A nanobody against a STAS/SEC14 domain-containing protein

The target was a STAS/SEC14 domain-containing protein from an unclassified Pseudodesulfovibrio.

Target sequence: MAYSQVFSEKSNYLLSITDGEISDMDSFITWARAVISKAREAGFSKILFDNRTFRLNLSSSDVNMFSRITDAVGINGSEFRFAVLFCPGNTEACHLAEIVFADKVDGYMEFGNQQDAQEWLNM

Starting nanobody, numbered sequentially along the chain: DVQLVESGGGLVQAGGSLRLSCAASGFTFSDYYMYWGRQAPGKGREWVSGINDDGSNTAYASSVKGRFTISRDNAKNTLYLQMNNLKPEDTALYYCVKLKKEGRFGGVFRSDYAYWGQGTQVTVSS

Structure prediction before any mutation:
């Protein structure tokens, strides 16, 4: 695999740290399923994605690709609130997460630092 | 016809205070979380503060925590931001923000998924 994904359970949210690169849709679906499965198993409804050293290198020429991600991951309705930390100059991972999750989660917001994300998640 | 009208901006010396207001109409104000955002020259928009529907919970960006206080008056459909100990880096166009998605926590903090007011300019001189 060209990436690592590490989970850290905090008191009231799941931290998902991703480092490296995803360059195909099957790997992206695997990545998304892993974090959602971990959150459900551990009983978290709030997830902080630390994507600051994560590079998403996918072609977005197929519009159906994004609907397949939500179907494959199985996110339904208002189950989760997501906060995302992003690297300046690498907005593709944030844009894809936004497209996939915008109508599927209870809340979604992007931040430049973990402290602000934690503040928002705890509102 | 969601309308958000900000006021209270101006020019102030560093260390000074301002109180921003946002008059909201076109939706049931007391059903929604409300936010302040800002945009500094040459920068993207950023979250400043948020408040839940009844005002019992608030949250602040680390750059303003301890200096800014968000509040709301649901009887007047008005959102407030008290800004104390202002710094030159607080210079920005300040926006009242309502997310478009129904429910308390929905939406994305972007222009496509939120209603933004016209903004009120805050300029802090050193």
């Amino acid at each position: 695999m060209a990436y690592s994904q590490v989970f850290s359970e905090k008191s009231n949210y799941l931290l998902s740290i991703t480092d490296g690169e995803i360059s195909d849709m099957d790997s992206f679906i695997t990545w998304a399923r892993a974090v959602i499965s971990k959150a459900r198993e551990a009983g978290f409804s709030k997830i902080l994605f630390d994507n600051r050293t994560f590079r998403l290198n996918l072609s977005s020429s197929d519009v159906n690709m994004f609907s397949r991600i939500t179907d494959a991951v199985g996110i339904n309705g208002s189950e989760f609130r997501f906060a995302v930390l992003f690297c300046p100059g690498n907005t593709e991972a944030c844009h894809l997460a936004e497209i996939v999750f915008a109508d599927k989660v209870d809340g979604y917001m992007e931040f430049g630092n973990q402290q602000d994300a934690q503040e928002w998640l705890n509102m | 016809d969601v309308q958000l009208v900000e006021s209270g901006g101006g020019l102030v010396q560093a260390g000074g205070s301002l109180r921003l207001s946002c008059a909201a109409s076109g939706f049931t104000f007391s059903d929604y979380y409300m936010y302040w955002g800002r945009q500094a020259p040459g920068k993207g928009r950023e979250w400043v503060s948020g408040i839940n529907d009844d005002g019992s919970n608030t949250a602040y960006a680390s750059s303003v925590k301890g200096r800014f206080t968000i509040s709301r008056d649901n009887a007047k459909n008005t959102l407030y931001l008290q800004m104390n100990n202002l710094k030159p880096e607080d210079t920005a166009l300040y926006y009242c923000v309502k997310l478009k998605k129904e429910g308390r926590f929905g939406g994305v903090f972007r222009s496509d998924y939120a209603y933004w007011g016209q903004g009120t300019q805050v300029t802090v001189s050193s």

All structures and binding outcomes described here were computed predictions rather than laboratory measurements.

The first step, A59N in the binder's CDR2, was predicted to impair binding. Alanine had rested against the target's E119 and M123, whereas asparagine yielded no reliable pose. A larger, polar side chain may have fitted this spot poorly, and the starting sequence remained the working design.

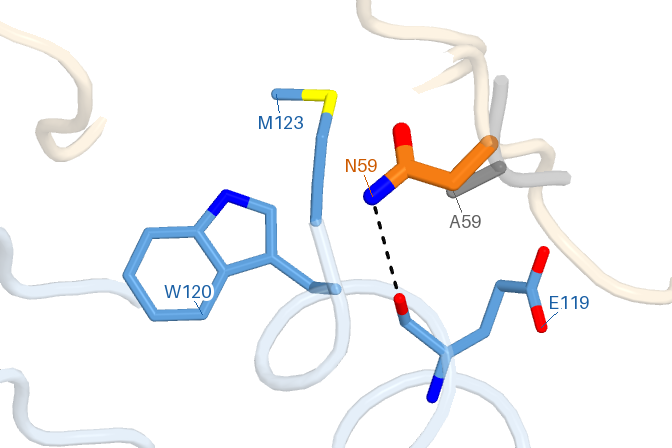
A59N beside target E119, W120 and M123, with the old side chain gray, the new one orange and target residues blue. Only one of the repeated predictions is pictured each time, with dashes for its possible hydrogen bonds; the text goes by what most predictions agree on, which may be fewer bonds.

The next step combined Y33F in CDR1 with N52S, T58S and A59L in CDR2, and scored below the working design. All four original residues had lain against or near the target's M123, and the variant could not be placed with confidence. Both replacements for the binder's A59 had added bulk, suggesting limited room, although the accompanying changes could also have been responsible.

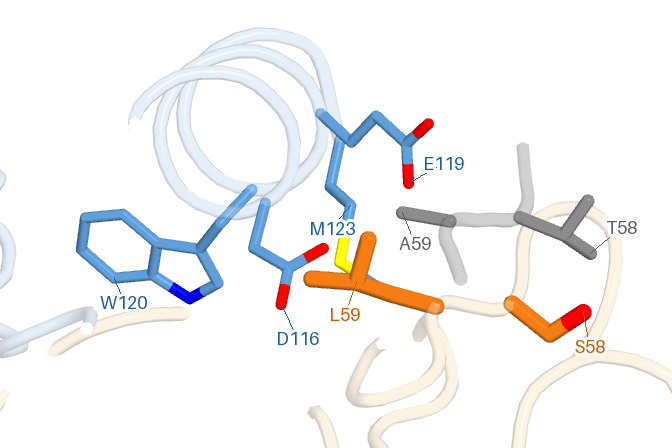
A59L and T58S, shown with target D116, E119, W120 and M123.

Together, D31S, N57K, L99E and E102Q left predicted binding about the same and were not kept. Binder positions 31, 99 and 102 had no persistent contact with the target before or after, which probably explained their tolerance. Lysine at 57 only grazed the target's M123, where asparagine had packed, and some packing on target E119, D103 and R81 disappeared without evident cost.

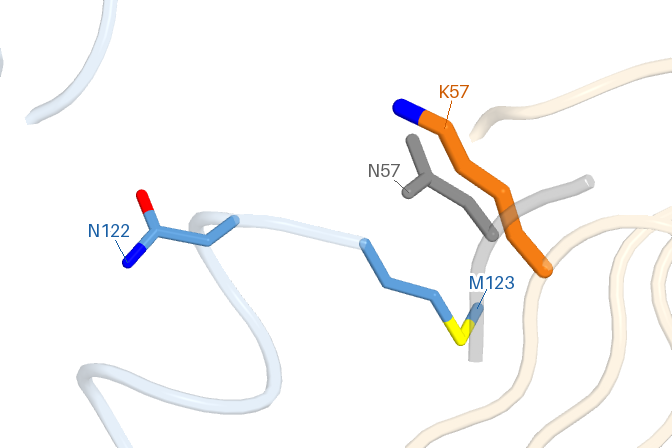
N57K, shown with target N122 and M123.

F105H, in CDR3, was favored by the calculation and entered the working design. Phenylalanine had leaned on the target's R81 and D106. Histidine still packed against D106 and also hydrogen-bonded to its side chain and backbone. A ring with polar nitrogens appeared to suit this acidic loop residue better than a purely hydrocarbon one.

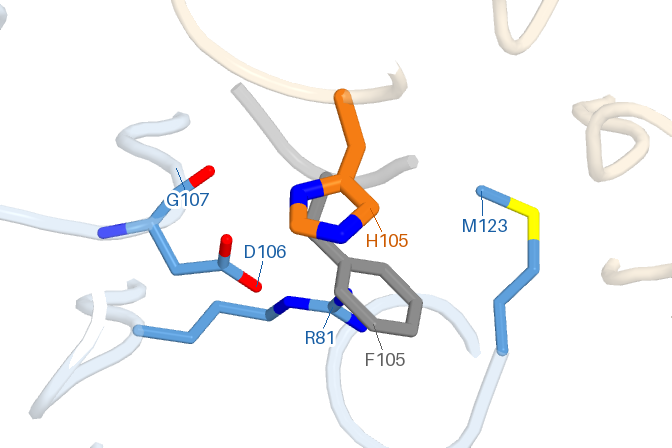
F105H, shown with target R81, D106, G107 and M123.

The combination of N57Q, L99P, R104A and Y113L was predicted to stabilize the complex, and all four were carried forward. The pose shifted. Arginine at binder position 104 had made no lasting contact, but alanine nestled against the target's R81 and W120 and formed a backbone hydrogen bond with its D106. Removing a positive charge near R81 may have eased that approach. Tyrosine at 113 had hydrogen-bonded to target H95 and packed on H95 and I99, while leucine lay against E98 and A102 of the same helix. The binder's Q57 kept the contact with target M123, and its P99 stayed clear of the interface.

Elsewhere, the binder's Y35 gained packing and a hydrogen bond with target W120, and its K101 traded bonds to the backbone of target A102 and V105 for a salt bridge with D103. No single change could be credited with the gain.

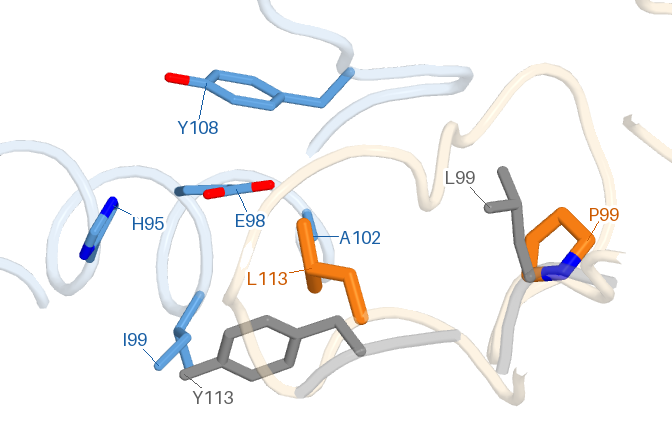
Y113L and L99P, shown with target H95, E98, I99, A102 and Y108.

With Y35H, G103N, A104F and H105T, the nanobody was far less likely to bind, by the model. Histidine at 35 still met the target's M123 but lost W120, and residue 103 remained barely in reach of target D106. Phenylalanine at 104 moved onto target A102 and G107, giving up the backbone bond to D106. Threonine at 105 left the target's V105–G107 stretch for W120. CDR3 thus seemed to have slipped out of register, though the blame could not be divided, and the set was discarded.

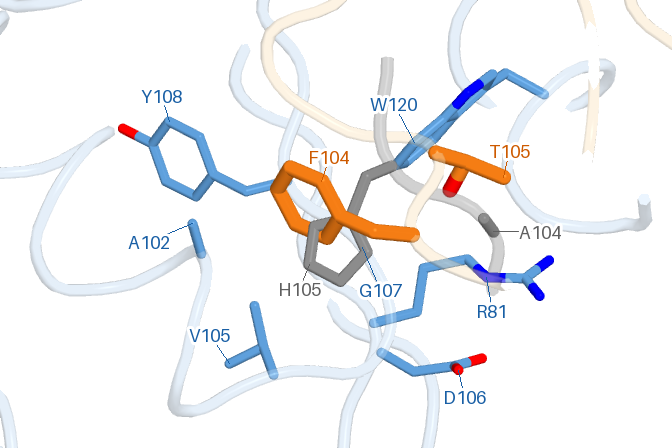
H105T and A104F, shown with target R81, A102, V105, D106, G107, Y108 and W120.

K101N, in CDR3, was disfavored by the calculation. Lysine had formed a salt bridge with the target's D103 and a hydrogen bond to its backbone. Asparagine, shorter and uncharged, scarcely reached that residue, and packing elsewhere on target W120, E119 and R81 was lost too. The site evidently called for reach and positive charge, so lysine stayed.

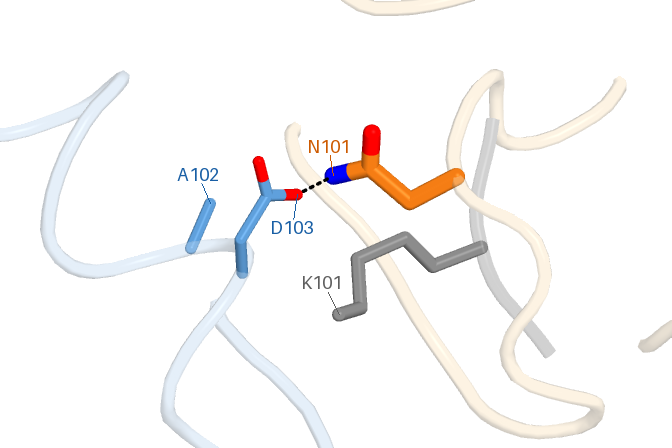
K101N, shown with target A102 and D103.

Y35L, in CDR1, scored below the working design and was dropped. Tyrosine had hydrogen-bonded to the target's W120 and packed against W120 and M123, while leucine touched M109 instead. The binder's Y33 picked up a hydrogen bond to W120, but its K101 lost the salt bridge to target D103. Aliphatic bulk appeared to be a poor substitute for tyrosine's ring and hydroxyl.

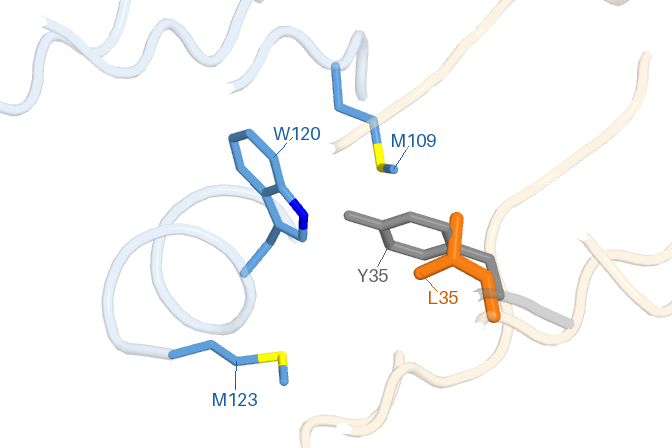
Y35L, shown with target M109, W120 and M123.

The change G107E, in CDR3, was predicted to destabilize the complex and was not retained. Glycine had only brushed the target's M109, and glutamate gained a backbone hydrogen bond with target Y108. However, the binder's A104 lost its backbone bond to target D106, and its H105 stopped packing on target V105. Glycine's flexibility may have been needed to seat these neighbors.

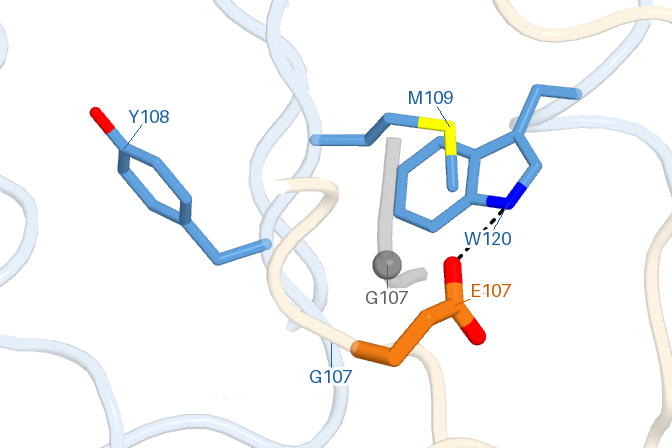
G107E with target G107, Y108, M109 and W120, the old binder superimposed on the new pose.

L113K made the nanobody less likely to bind, by the model, and leucine was kept. It had packed against the target's E98 and A102, whereas lysine made only glancing contact with E98 and I99. No salt bridge formed despite the nearby glutamate, and the one between binder K101 and target D103 broke. This patch seemed to reward nonpolar packing more than complementary charge.

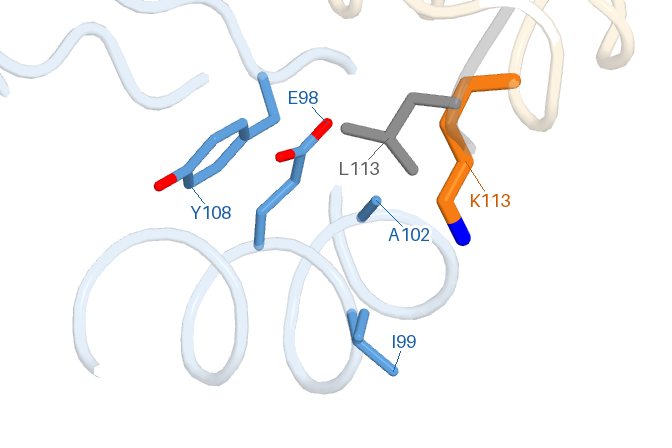
L113K, shown with target E98, I99, A102 and Y108.

The calculation disfavored Y33N, in CDR1, leaving the working design unchanged. Tyrosine had packed on the target's M123 and, in this pose, hydrogen-bonded to its R81. Asparagine lost the bond and hardly met the methionine, probably because it was too short, and contacts with target E119 and D103 also fell away.

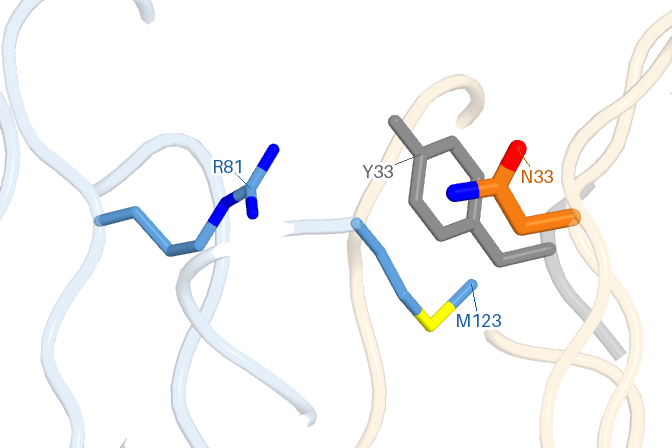
Y33N, shown with target R81 and M123.

H105L was predicted to impair binding and was set aside. Histidine had lain along the target's V105, D106 and G107, hydrogen-bonding to the backbone there. Leucine packed only on target R81. Like phenylalanine before it, leucine had no polar side-chain atoms to offer the loop, while threonine, tried among other changes, had not engaged it either. Both the shape and the polarity of histidine seemed to matter.

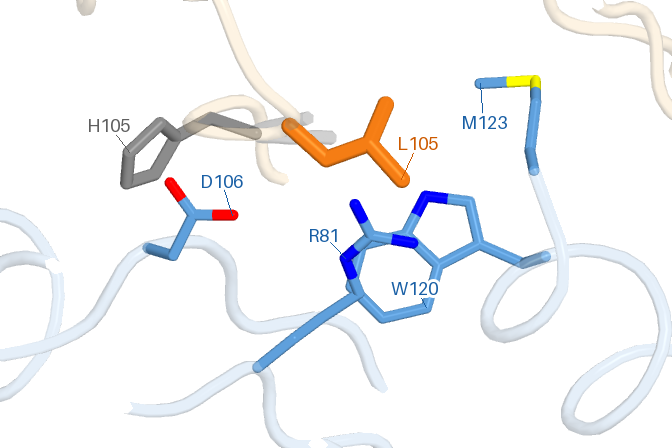
H105L with target R81, D106, W120 and M123, the old binder superimposed on the new pose.

F109N, in CDR3, scored above the working design and was carried forward. Phenylalanine had packed against the target's E110, but asparagine made no consistent contact, and minor contacts with target E119 and E98 also lapsed. The contacts did not explain the gain, although a hydrophobic ring may have been a poor neighbor for a glutamate.

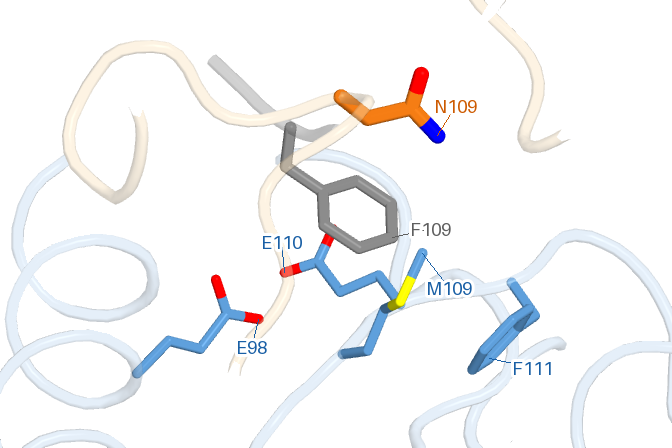
F109N, shown with target E98, M109, E110 and F111.

Y35F was predicted to destabilize the complex severely and was rejected. Tyrosine had by then packed on the target's M109, W120 and M123 while hydrogen-bonding to W120. Phenylalanine retained only M123, and the salt bridge from binder K101 to target D103 vanished as well. Since only a hydroxyl had been removed, this step pointed to the hydrogen bond as an anchor, consistent with its loss in the histidine and leucine variants.

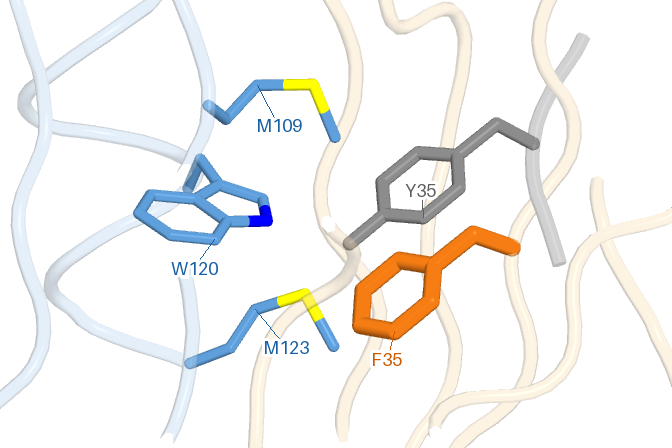
Y35F, shown with target M109, W120 and M123.

L113E scored below the working design and was not adopted. Leucine had been resting on the target's Y108, whereas glutamate merely skimmed its I99 and A102. New packing between binder R110 and target E98 did not compensate. With either charge disfavored at this position, lost hydrophobic contact was a likelier explanation than charge repulsion alone.

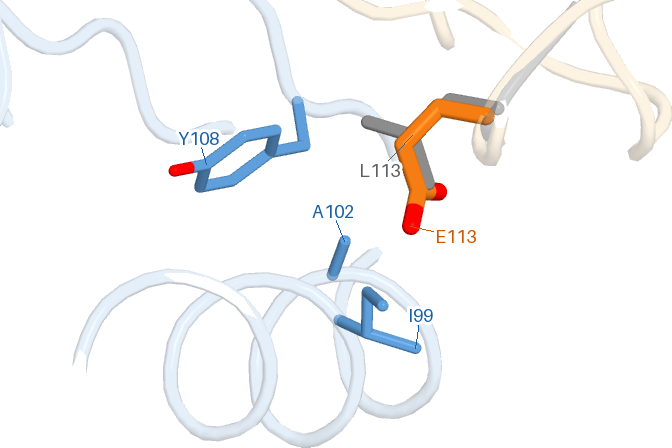
L113E, shown with target I99, A102 and Y108.

The best design overall carried N57Q, L99P, R104A, F105H, F109N and Y113L. It scored far above the starting nanobody, and its interface was predicted with confidence.

Final sequence: DVQLVESGGGLVQAGGSLRLSCAASGFTFSDYYMYWGRQAPGKGREWVSGINDDGSQTAYASSVKGRFTISRDNAKNTLYLQMNNLKPEDTALYYCVKPKKEGAHGGVNRSDLAYWGQGTQVTVSS

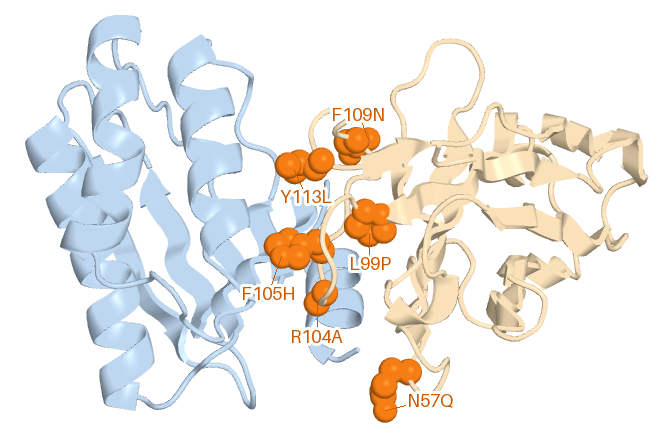
The final complex, with the target pale blue, the binder pale orange and side chains that differ from the start as orange spheres.

Against the target's W120 and M123, the predictions favored tyrosines at binder positions 33 and 35, above all the hydroxyl of Y35, and a small residue at 59. The binder's framework W47, S62 and K65, never varied, covered the adjoining surface, with tryptophan on target M109, F111 and W120, serine bonded to D116 and lysine paired with E119.

In CDR3, the predictions favored lysine at 101 for the target's D103, histidine at 105 for its V105–Y108 backbone, glycine at 107 and a nonpolar leucine at 113 near its Y108. Alanine at 104 fitted beside target R81, though it was never tested alone, and the unchanged binder R110 paired with target E98 and E110. Binder position 109 did better with a small polar residue than with phenylalanine. The changes to avoid were those that replaced the binder's Y35, shortened its Y33 or K101, enlarged its A59 or G107, made position 105 purely hydrophobic or put a charge at 113.